# Designing a minibinder against a DUF1858 protein

A phenylalanine on one of the target's helices is the landmark of this site, and the starting binder gathers side chains from two helices and a loop around it. The target is a DUF1858 domain-containing protein from Acidobacteriota, possibly a single domain of it, and the binder has 78 residues.

Target sequence: MEITPQTRIGDLLDAHPGLEDTLVAAAPAFAKLRNPVLRATVARFATLAHAAQVSGVPLPELMGILRGALGLDAEACPAAGGPVDVAEAWPDWVREDTAGLCLDATELLAQGEHPWAPIQAFLTTSAPGATVILVSDFVPAPLLDRAQARGWLAACARKGDRYGTALRRP

Starting binder: SRRELYREILRLLREAMREARAEGDREAFDALRGFYEFVKGEGEDFDLEDIKFIMYILFINLAPTPAFTQLYRKVKAA

Here is the predicted structure of the unmutated complex.
Amino acid sequence: MEITPQTRIGDLLDAHPGLEDTLVAAAPAFAKLRNPVLRATVARFATLAHAAQVSGVPLPELMGILRGALGLDAEACPAAGGPVDVAEAWPDWVREDTAGLCLDATELLAQGEHPWAPIQAFLTTSAPGATVILVSDFVPAPLLDRAQARGWLAACARKGDRYGTALRRP
Amino acid sequence: SRRELYREILRLLREAMREARAEGDREAFDALRGFYEFVKGEGEDFDLEDIKFIMYILFINLAPTPAFTQLYRKVKAA
């Protein structure tokens, strides 16, 4: 199994049960995943990036600890396979200087708002070609999936220590 | 009160499950059902920090619905 920031903790622990103690030692907040109900539900969605964020452990450090426990090179991550590809650079259709809406997921979540609602509202009421840029601390894979299901263009790229997600209704 | 919060959490979870089903979002429905069963199993003595943790993970990973968004806000403010 490939170990990436988007690897779900449930999948990781199913493939490598011995990592549970290592994960809890590195990120004690995850000790509650020993609860069978939470293991069956929350662990299906929680990623290694979420573990780092919730626990305050820097993501590279958490990745190194887990990969080290498995005998893997902490920096060697094949390009193929992960549930979501994060680009090094925006594809050509992304024009940040002409985005019709720019959002910050951290600010929205702090206000009790889910980013999908303003994205959907804007893109469905705007002219085709309008673009939204969402900045976030995590890869918003479900937003990418929802956009693609609607036939919208979607891309996620690294923006320093954060992520940028561009969505456009063609 | 704790009892009122507990009842409201369960009510909003049921409503969010109905919304997810109506949208055909099986992944969201299954996750919300698991969360509902967890809260029921905990009873009125539930650990609020556990609920907040689960809410955050699910909220950022599932399609939002009106009821689930209300639940997120209520738990966050508690």
């Amino acid at each position: 199994m490939e170990i990436t920031p988007q690897t779900r903790i449930g999948d990781l622990l199913d493939a490598h049960p011995g990592l549970e103690d290592t994960l809890v030692a590195a990120a004690p907040a995850f000790a509650k995943l020993r609860n069978p109900v939470l293991r069956a539900t929350v662990a299906r969605f929680a990623t290694l990036a979420h573990a780092a964020q919730v626990s305050g452990v820097p993501l590279p450090e958490l990745m190194g600890i887990l990969r080290g426990a498995l005998g893997l090179d902490a920096e060697a991550c094949p390009a193929a396979g992960g549930p979501v590809d994060v680009a090094e650079a925006w594809p050509d259709w992304v024009r940040e200087d002409t985005a019709g809406l720019c959002l910050d997921a951290t600010e929205l979540l702090a206000q009790g708002e889910h980013p999908w609602a303003p994205i959907q509202a804007f893109l469905t009421t705007s002219a085709p070609g309008a673009t939204v840029i969402l900045v976030s601390d995590f890869v918003p894979a479900p937003l990418l999936d929802r956009a693609q299901a609607r036939g919208w263009l979607a891309a996620c790229a690294r923006k320093g220590d954060r992520y940028g997600t561009a969505l456009r209704r063609p | 009160s704790r009892r009122e919060l507990y009842r409201e959490i369960l009510r909003l979870l049921r409503e969010a499950m109905r919304e997810a089903r109506a949208e055909g979002d099986r992944e969201a429905f299954d996750a919300l059902r698991g969360f509902y069963e967890f809260v029921k199993g905990e009873g009125e003595d539930f650990d609020l920090e556990d609920i907040k943790f689960i809410m955050y993970i699910l909220f950022i990973n599932l399609a939002p619905t009106p009821a689930f968004t209300q639940l997120y806000r209520k738990v966050k403010a508690a």

Nothing here is measured in a lab: structures and outcomes alike are computed predictions.

The landmark is target F45. Binder helix 3 runs through the site, flanked by contacts from helices 2 and 4 and from the loop that follows it. Substitutions always refer to the binder. Each design is made from, and compared with, the best so far, called the working design.

1. F38R/L58V. F38 in helix 2 rests against target N35 and L38, and L58 in helix 3 against target F45. The design comes out behind in the prediction and is dropped. The model cannot place it reliably, so its contacts are unknown. Adding charge at one greasy contact or shortening another could each be costly.

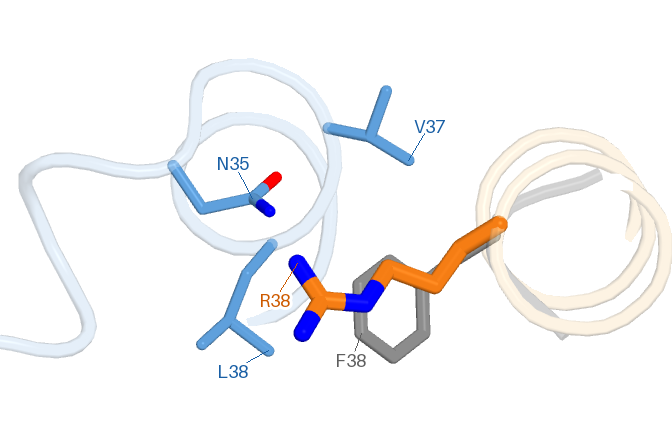
F38R near target N35, V37 and L38, with the old side chain gray, the new one orange and target residues blue. Throughout, dashed lines are the polar contacts of just the one model drawn; the text counts only contacts that most of the models share.

2. I60V/A63F. I60 in helix 3 meets target H50, L109 and F138, while A63 in the loop only grazes target R146. Predicted binding is much stronger, and this becomes the working design. V60 keeps the same partners, F63 reaches target W116, P142, L143 and R146, and binder L62 gains a backbone hydrogen bond to target H114. A ring covering a largely nonpolar patch is the likeliest explanation, although the substitutions are not tested separately.

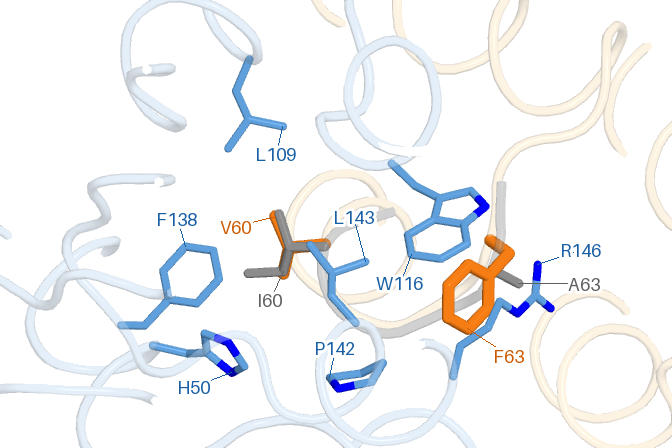
I60V/A63F with target H50, L109, W116, F138, P142, L143 and R146.

3. A31D. The small A31 in helix 2 sits against target F45. The modelled interface deteriorates sharply. D31 still touches F45 and forms a salt bridge with target R44, but binder E27 and L62 lose F45, and binder P64 loses target W116. A carboxylate crowded against an aromatic ring probably costs more than the salt bridge returns.

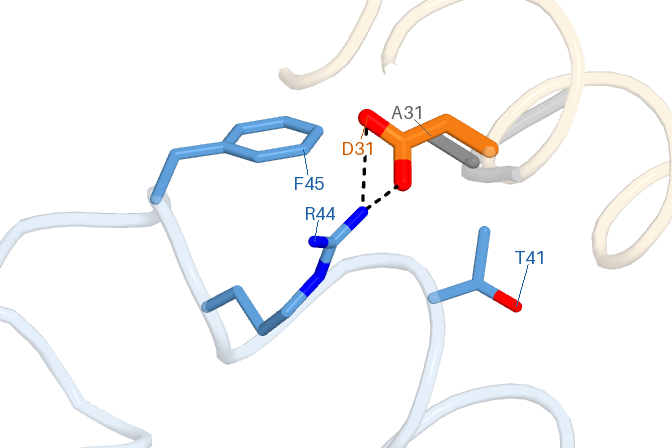
A31D beside target T41, R44 and F45.

4. E27D/R73F. E27 in helix 2 leans on target F45. R73 in helix 4 hydrogen-bonds to the backbone of target G112 and pairs with the charge of target E113. The design underperforms badly in silico, and no dependable pose emerges. Phenylalanine can make neither of arginine's polar interactions, and aspartate has less reach than glutamate, so either may contribute.

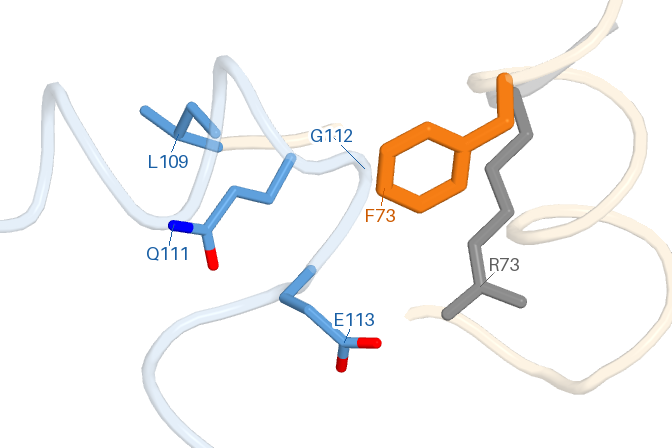
R73F, overlaid on the earlier design's pose, with target L109, Q111, G112 and E113.

5. V60I/K76R. V60 lies against target H50, L109 and F138, and K76 in helix 4 touches target A110. Predicted binding is weaker. I60 keeps those partners and R76 adds a hydrogen bond to the A110 backbone, but binder Y56 loses target V54. The extra carbon at position 60 may nudge helix 3, though the arginine could also be responsible.

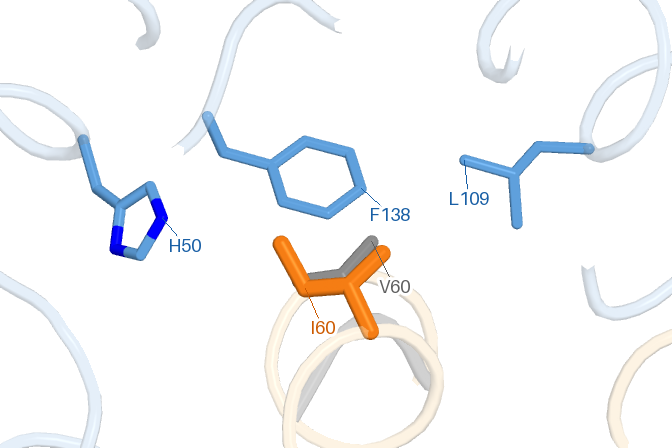
V60I among target H50, L109 and F138.

6. L58V/F63M. L58 touches target F45, and F63 covers target W116, P142, L143 and R146. This design is predicted to bind worse. V58 has no lasting contact, while M63 reaches everything the ring did. Valine appears too short here, and flexible methionine may fill the patch less snugly. Both designs containing L58V fall behind, but neither isolates it.

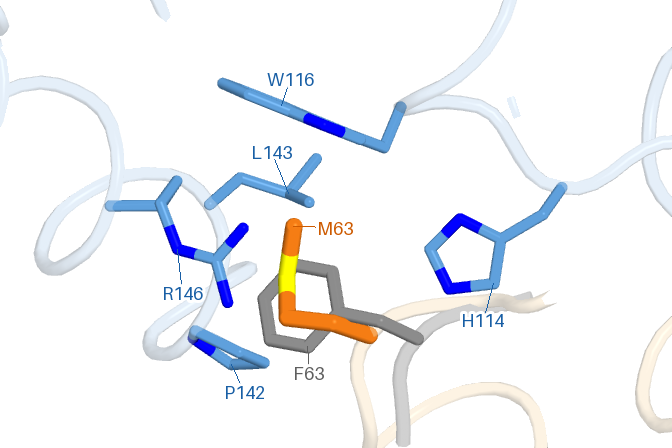
F63M with target H114, W116, P142, L143 and R146.

7. F53M. In the working design, F53 in helix 3 touches only target V54. The variant comes out behind in the prediction. M53 reaches target K32 as well, and binder N61 gains a hydrogen bond to target H50, but binder I57 loses its contact with H50. The helix seems to settle differently, and the added contacts do not compensate.

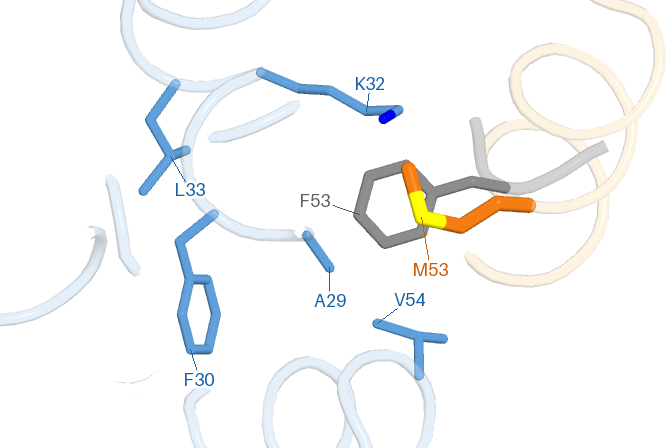
F53M near target A29, F30, K32, L33 and V54.

8. L62V. Loop residue L62 lies on target F45 while its backbone hydrogen-bonds to target H114. Predicted binding is far weaker. V62 keeps F45 but loses the hydrogen bond, and binder Y72 no longer lies against target L109. A new salt bridge from binder D25 to target R146 does not rescue it. Valine branches close to the backbone, which may distort the loop.

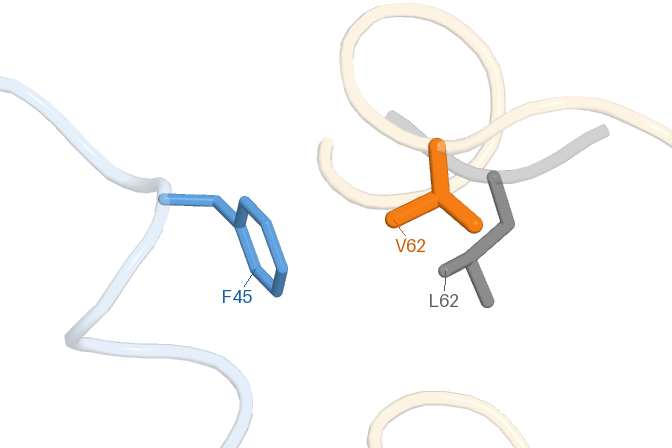
L62V next to target F45.

9. I57L/F59I. Both positions are in helix 3. I57 nestles among target V42, F45, A46 and H50, and F59 contacts target L109, E113 and H114, with a backbone hydrogen bond to the last. The modelled interface deteriorates greatly. L57 touches only target A46 and V54, I59 has no stable partner, and helix 4 loses interactions with target G112 and A110. Binder N61 picks up target H50, yet shape evidently matters at one or both positions, since both remain hydrophobic.

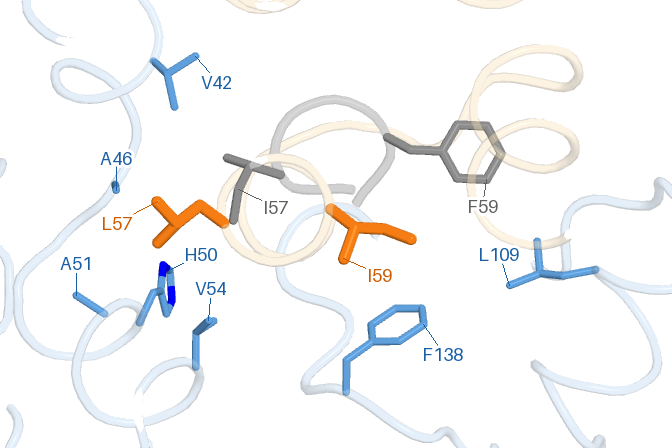
I57L/F59I with target V42, A46, H50, A51, V54, L109 and F138.

10. F63E/K76R. F63 occupies the patch around target W116, and K76 touches target A110. The design comes out far behind in the prediction. E63 abandons the patch for a salt bridge with target R150, and the backbone bond of binder L62 switches from target H114 to R146. R76 again bonds to the A110 backbone. Uncovering the nonpolar patch is probably the main cost, though arginine's share is unknown.

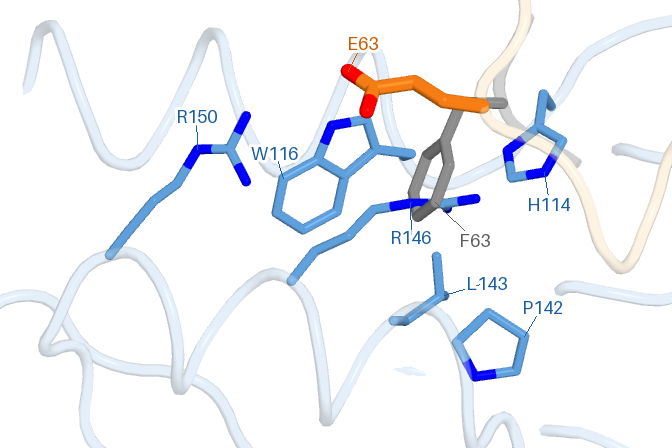
F63E with target H114, W116, P142, L143, R146 and R150.

11. E27F/Y56F. E27 touches target F45, while Y56 in helix 3 hydrogen-bonds to target Q53 and rests on target V54. The variant is predicted to bind much worse. F27 still meets F45, and F56 contacts target Q53, V54 and L109 without the hydrogen bond. Binder K76 gains a bond to the target A110 backbone, but binder F63 loses target L143. The missing hydroxyl or the added bulk at position 27 could be to blame.

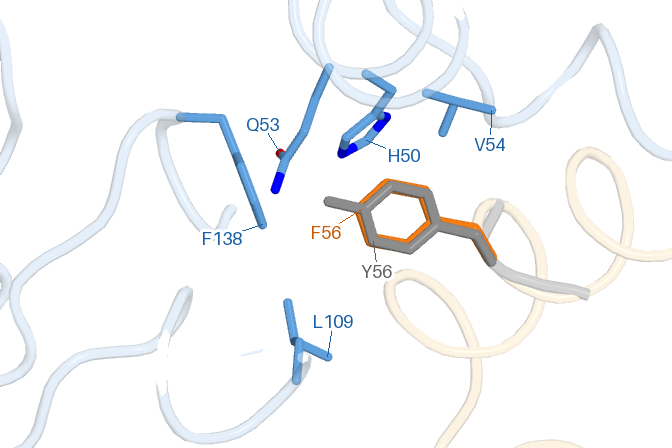
Y56F with target H50, Q53, V54, L109 and F138.

12. F53L. The ring of F53 rests on target V54. In silico, the variant underperforms by a wide margin. L53 touches target K32 and V54, but binder I57, L58 and F63 lose target H50, F45 and P142, respectively. As with methionine, a nonpolar replacement reaches the lysine and seems to unsettle packing farther along the helix.

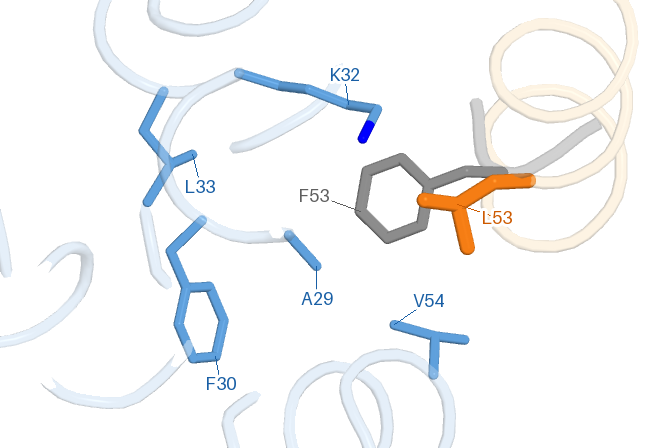
F53L near target A29, F30, K32, L33 and V54.

13. E27K/I54V. E27 lies against target F45, and I54 in helix 3 against target L38 and V42. Predicted binding is about the same, so the working design stays. Both new residues keep the old partners, and binder L58 gains target T41. Unless the effects cancel, position 27 tolerates a charge reversal, perhaps because it packs through its carbon chain, and position 54 can spare a carbon.

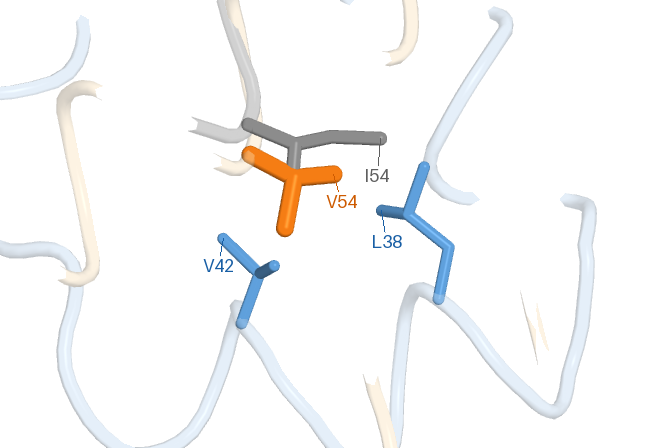
I54V beside target L38 and V42.

14. F63W/R73L. F63 sits on target W116, P142, L143 and R146, and R73 makes polar contacts with target G112 and E113. Predicted binding is much weaker, and the binder's placement is too uncertain to read contacts. Tryptophan may be too large for the patch. However, both designs that replace R73 with a nonpolar residue lack a reliable pose, which casts suspicion on that substitution too.

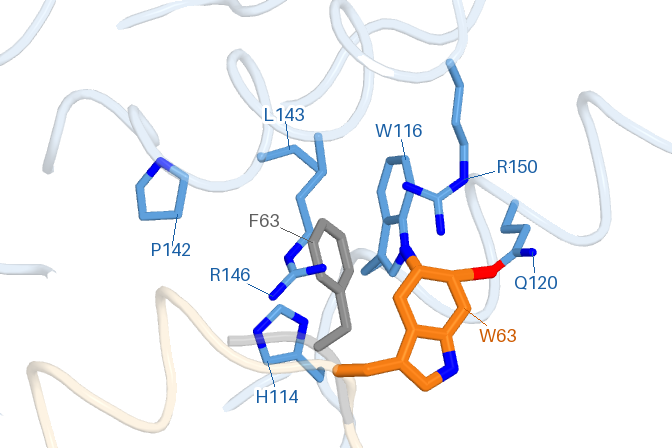
F63W with target H114, W116, Q120, P142, L143, R146 and R150.

15. E42M. E42 in helix 2 has no persistent contact with the target. The modelled interface deteriorates markedly. M42 has no such contact either, so the contacts do not explain the result.

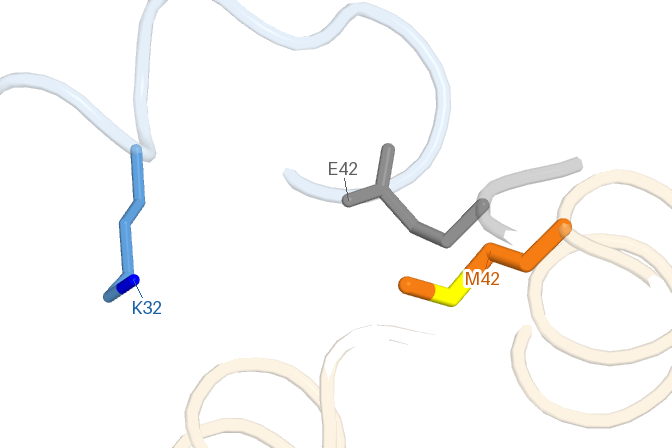
E42M shown with target K32.

16. F53D. F53 contacts target V54, with target K32 nearby. The variant strongly outperforms the working design in silico and replaces it. D53 keeps V54 and forms a salt bridge with K32. Binder I54 gains K32, binder I57 gains target V54, and binder N61 hydrogen-bonds to target H50, although binder L58 leaves target F45. Methionine and leucine also reach K32 without benefit, so the negative charge is probably what counts.

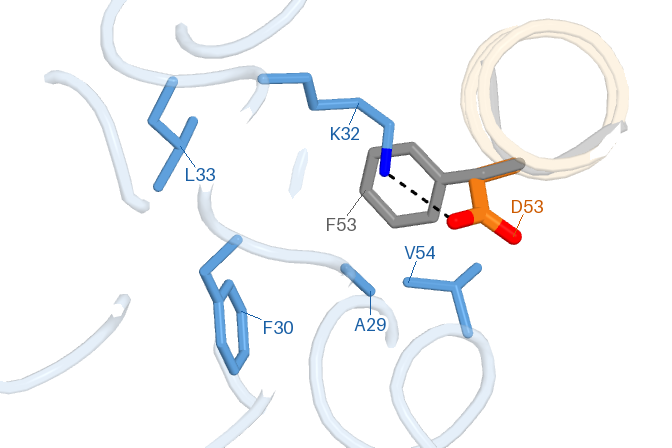
F53D near target A29, F30, K32, L33 and V54.

17. D53F/F63Y. D53 pairs with target K32, and F63 covers the patch around target W116. The design comes out far behind in the prediction. F53 touches only target V54, Y63 keeps just target W116 and R146, and binder I54, Y56 and I57 lose some packing. Undoing the previous gain could explain the drop alone, though tyrosine's hydroxyl may also suit target P142 and L143 poorly.

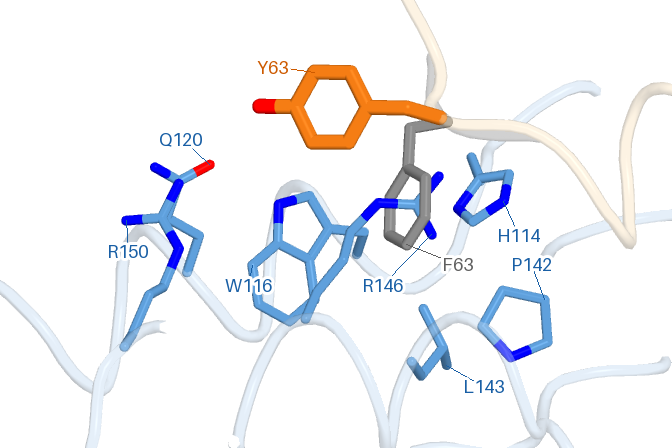
F63Y with target H114, W116, Q120, P142, L143, R146 and R150.

Design 16 is the best overall, carrying F53D/I60V/A63F. Its interface is modelled with confidence, and it is predicted to bind far better than the starting binder.

Final binder: SRRELYREILRLLREAMREARAEGDREAFDALRGFYEFVKGEGEDFDLEDIKDIMYILFVNLFPTPAFTQLYRKVKAA

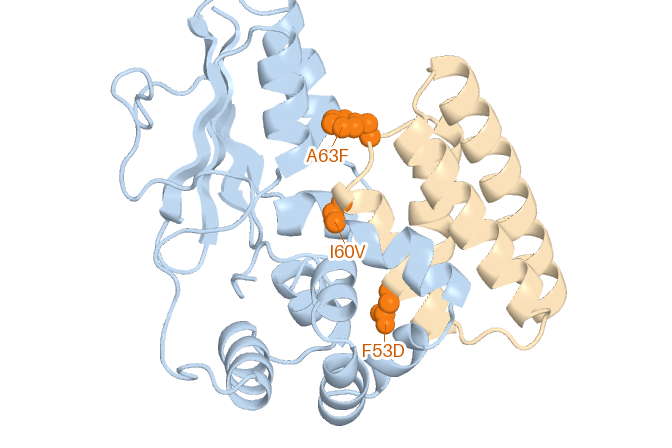
The final complex, with the target pale blue, the binder pale orange and side chains that differ from the start as orange spheres.

For this target, the predictions favor a close-fitting nonpolar center with charge matched at its edge. The clearest evidence comes from single substitutions: aspartate at binder position 53 to join binder D50 against target K32, alanine over aspartate at 31 beside target F45, and leucine over valine at 62, where the backbone bonds to target H114. Glutamate is also preferred to methionine at 42, for reasons unknown.

Paired substitutions suggest phenylalanine at 63 for the patch around target W116, and valine at 60 against target H50, L109 and F138. More tentatively, they favor keeping binder F38, I57, L58 and F59 for packing, Y56 beside target Q53, and R73 for its bond to the target G112 backbone. Positions 27 and 54 appear to accept lysine and valine together.

The predictions argue against acidic residues on the nonpolar patches, even when a salt bridge forms, and against nonpolar residues at 53 and probably 73. Even mild hydrophobic swaps along helix 3 and its loop call for caution, because the modelled fit seems to depend on shape.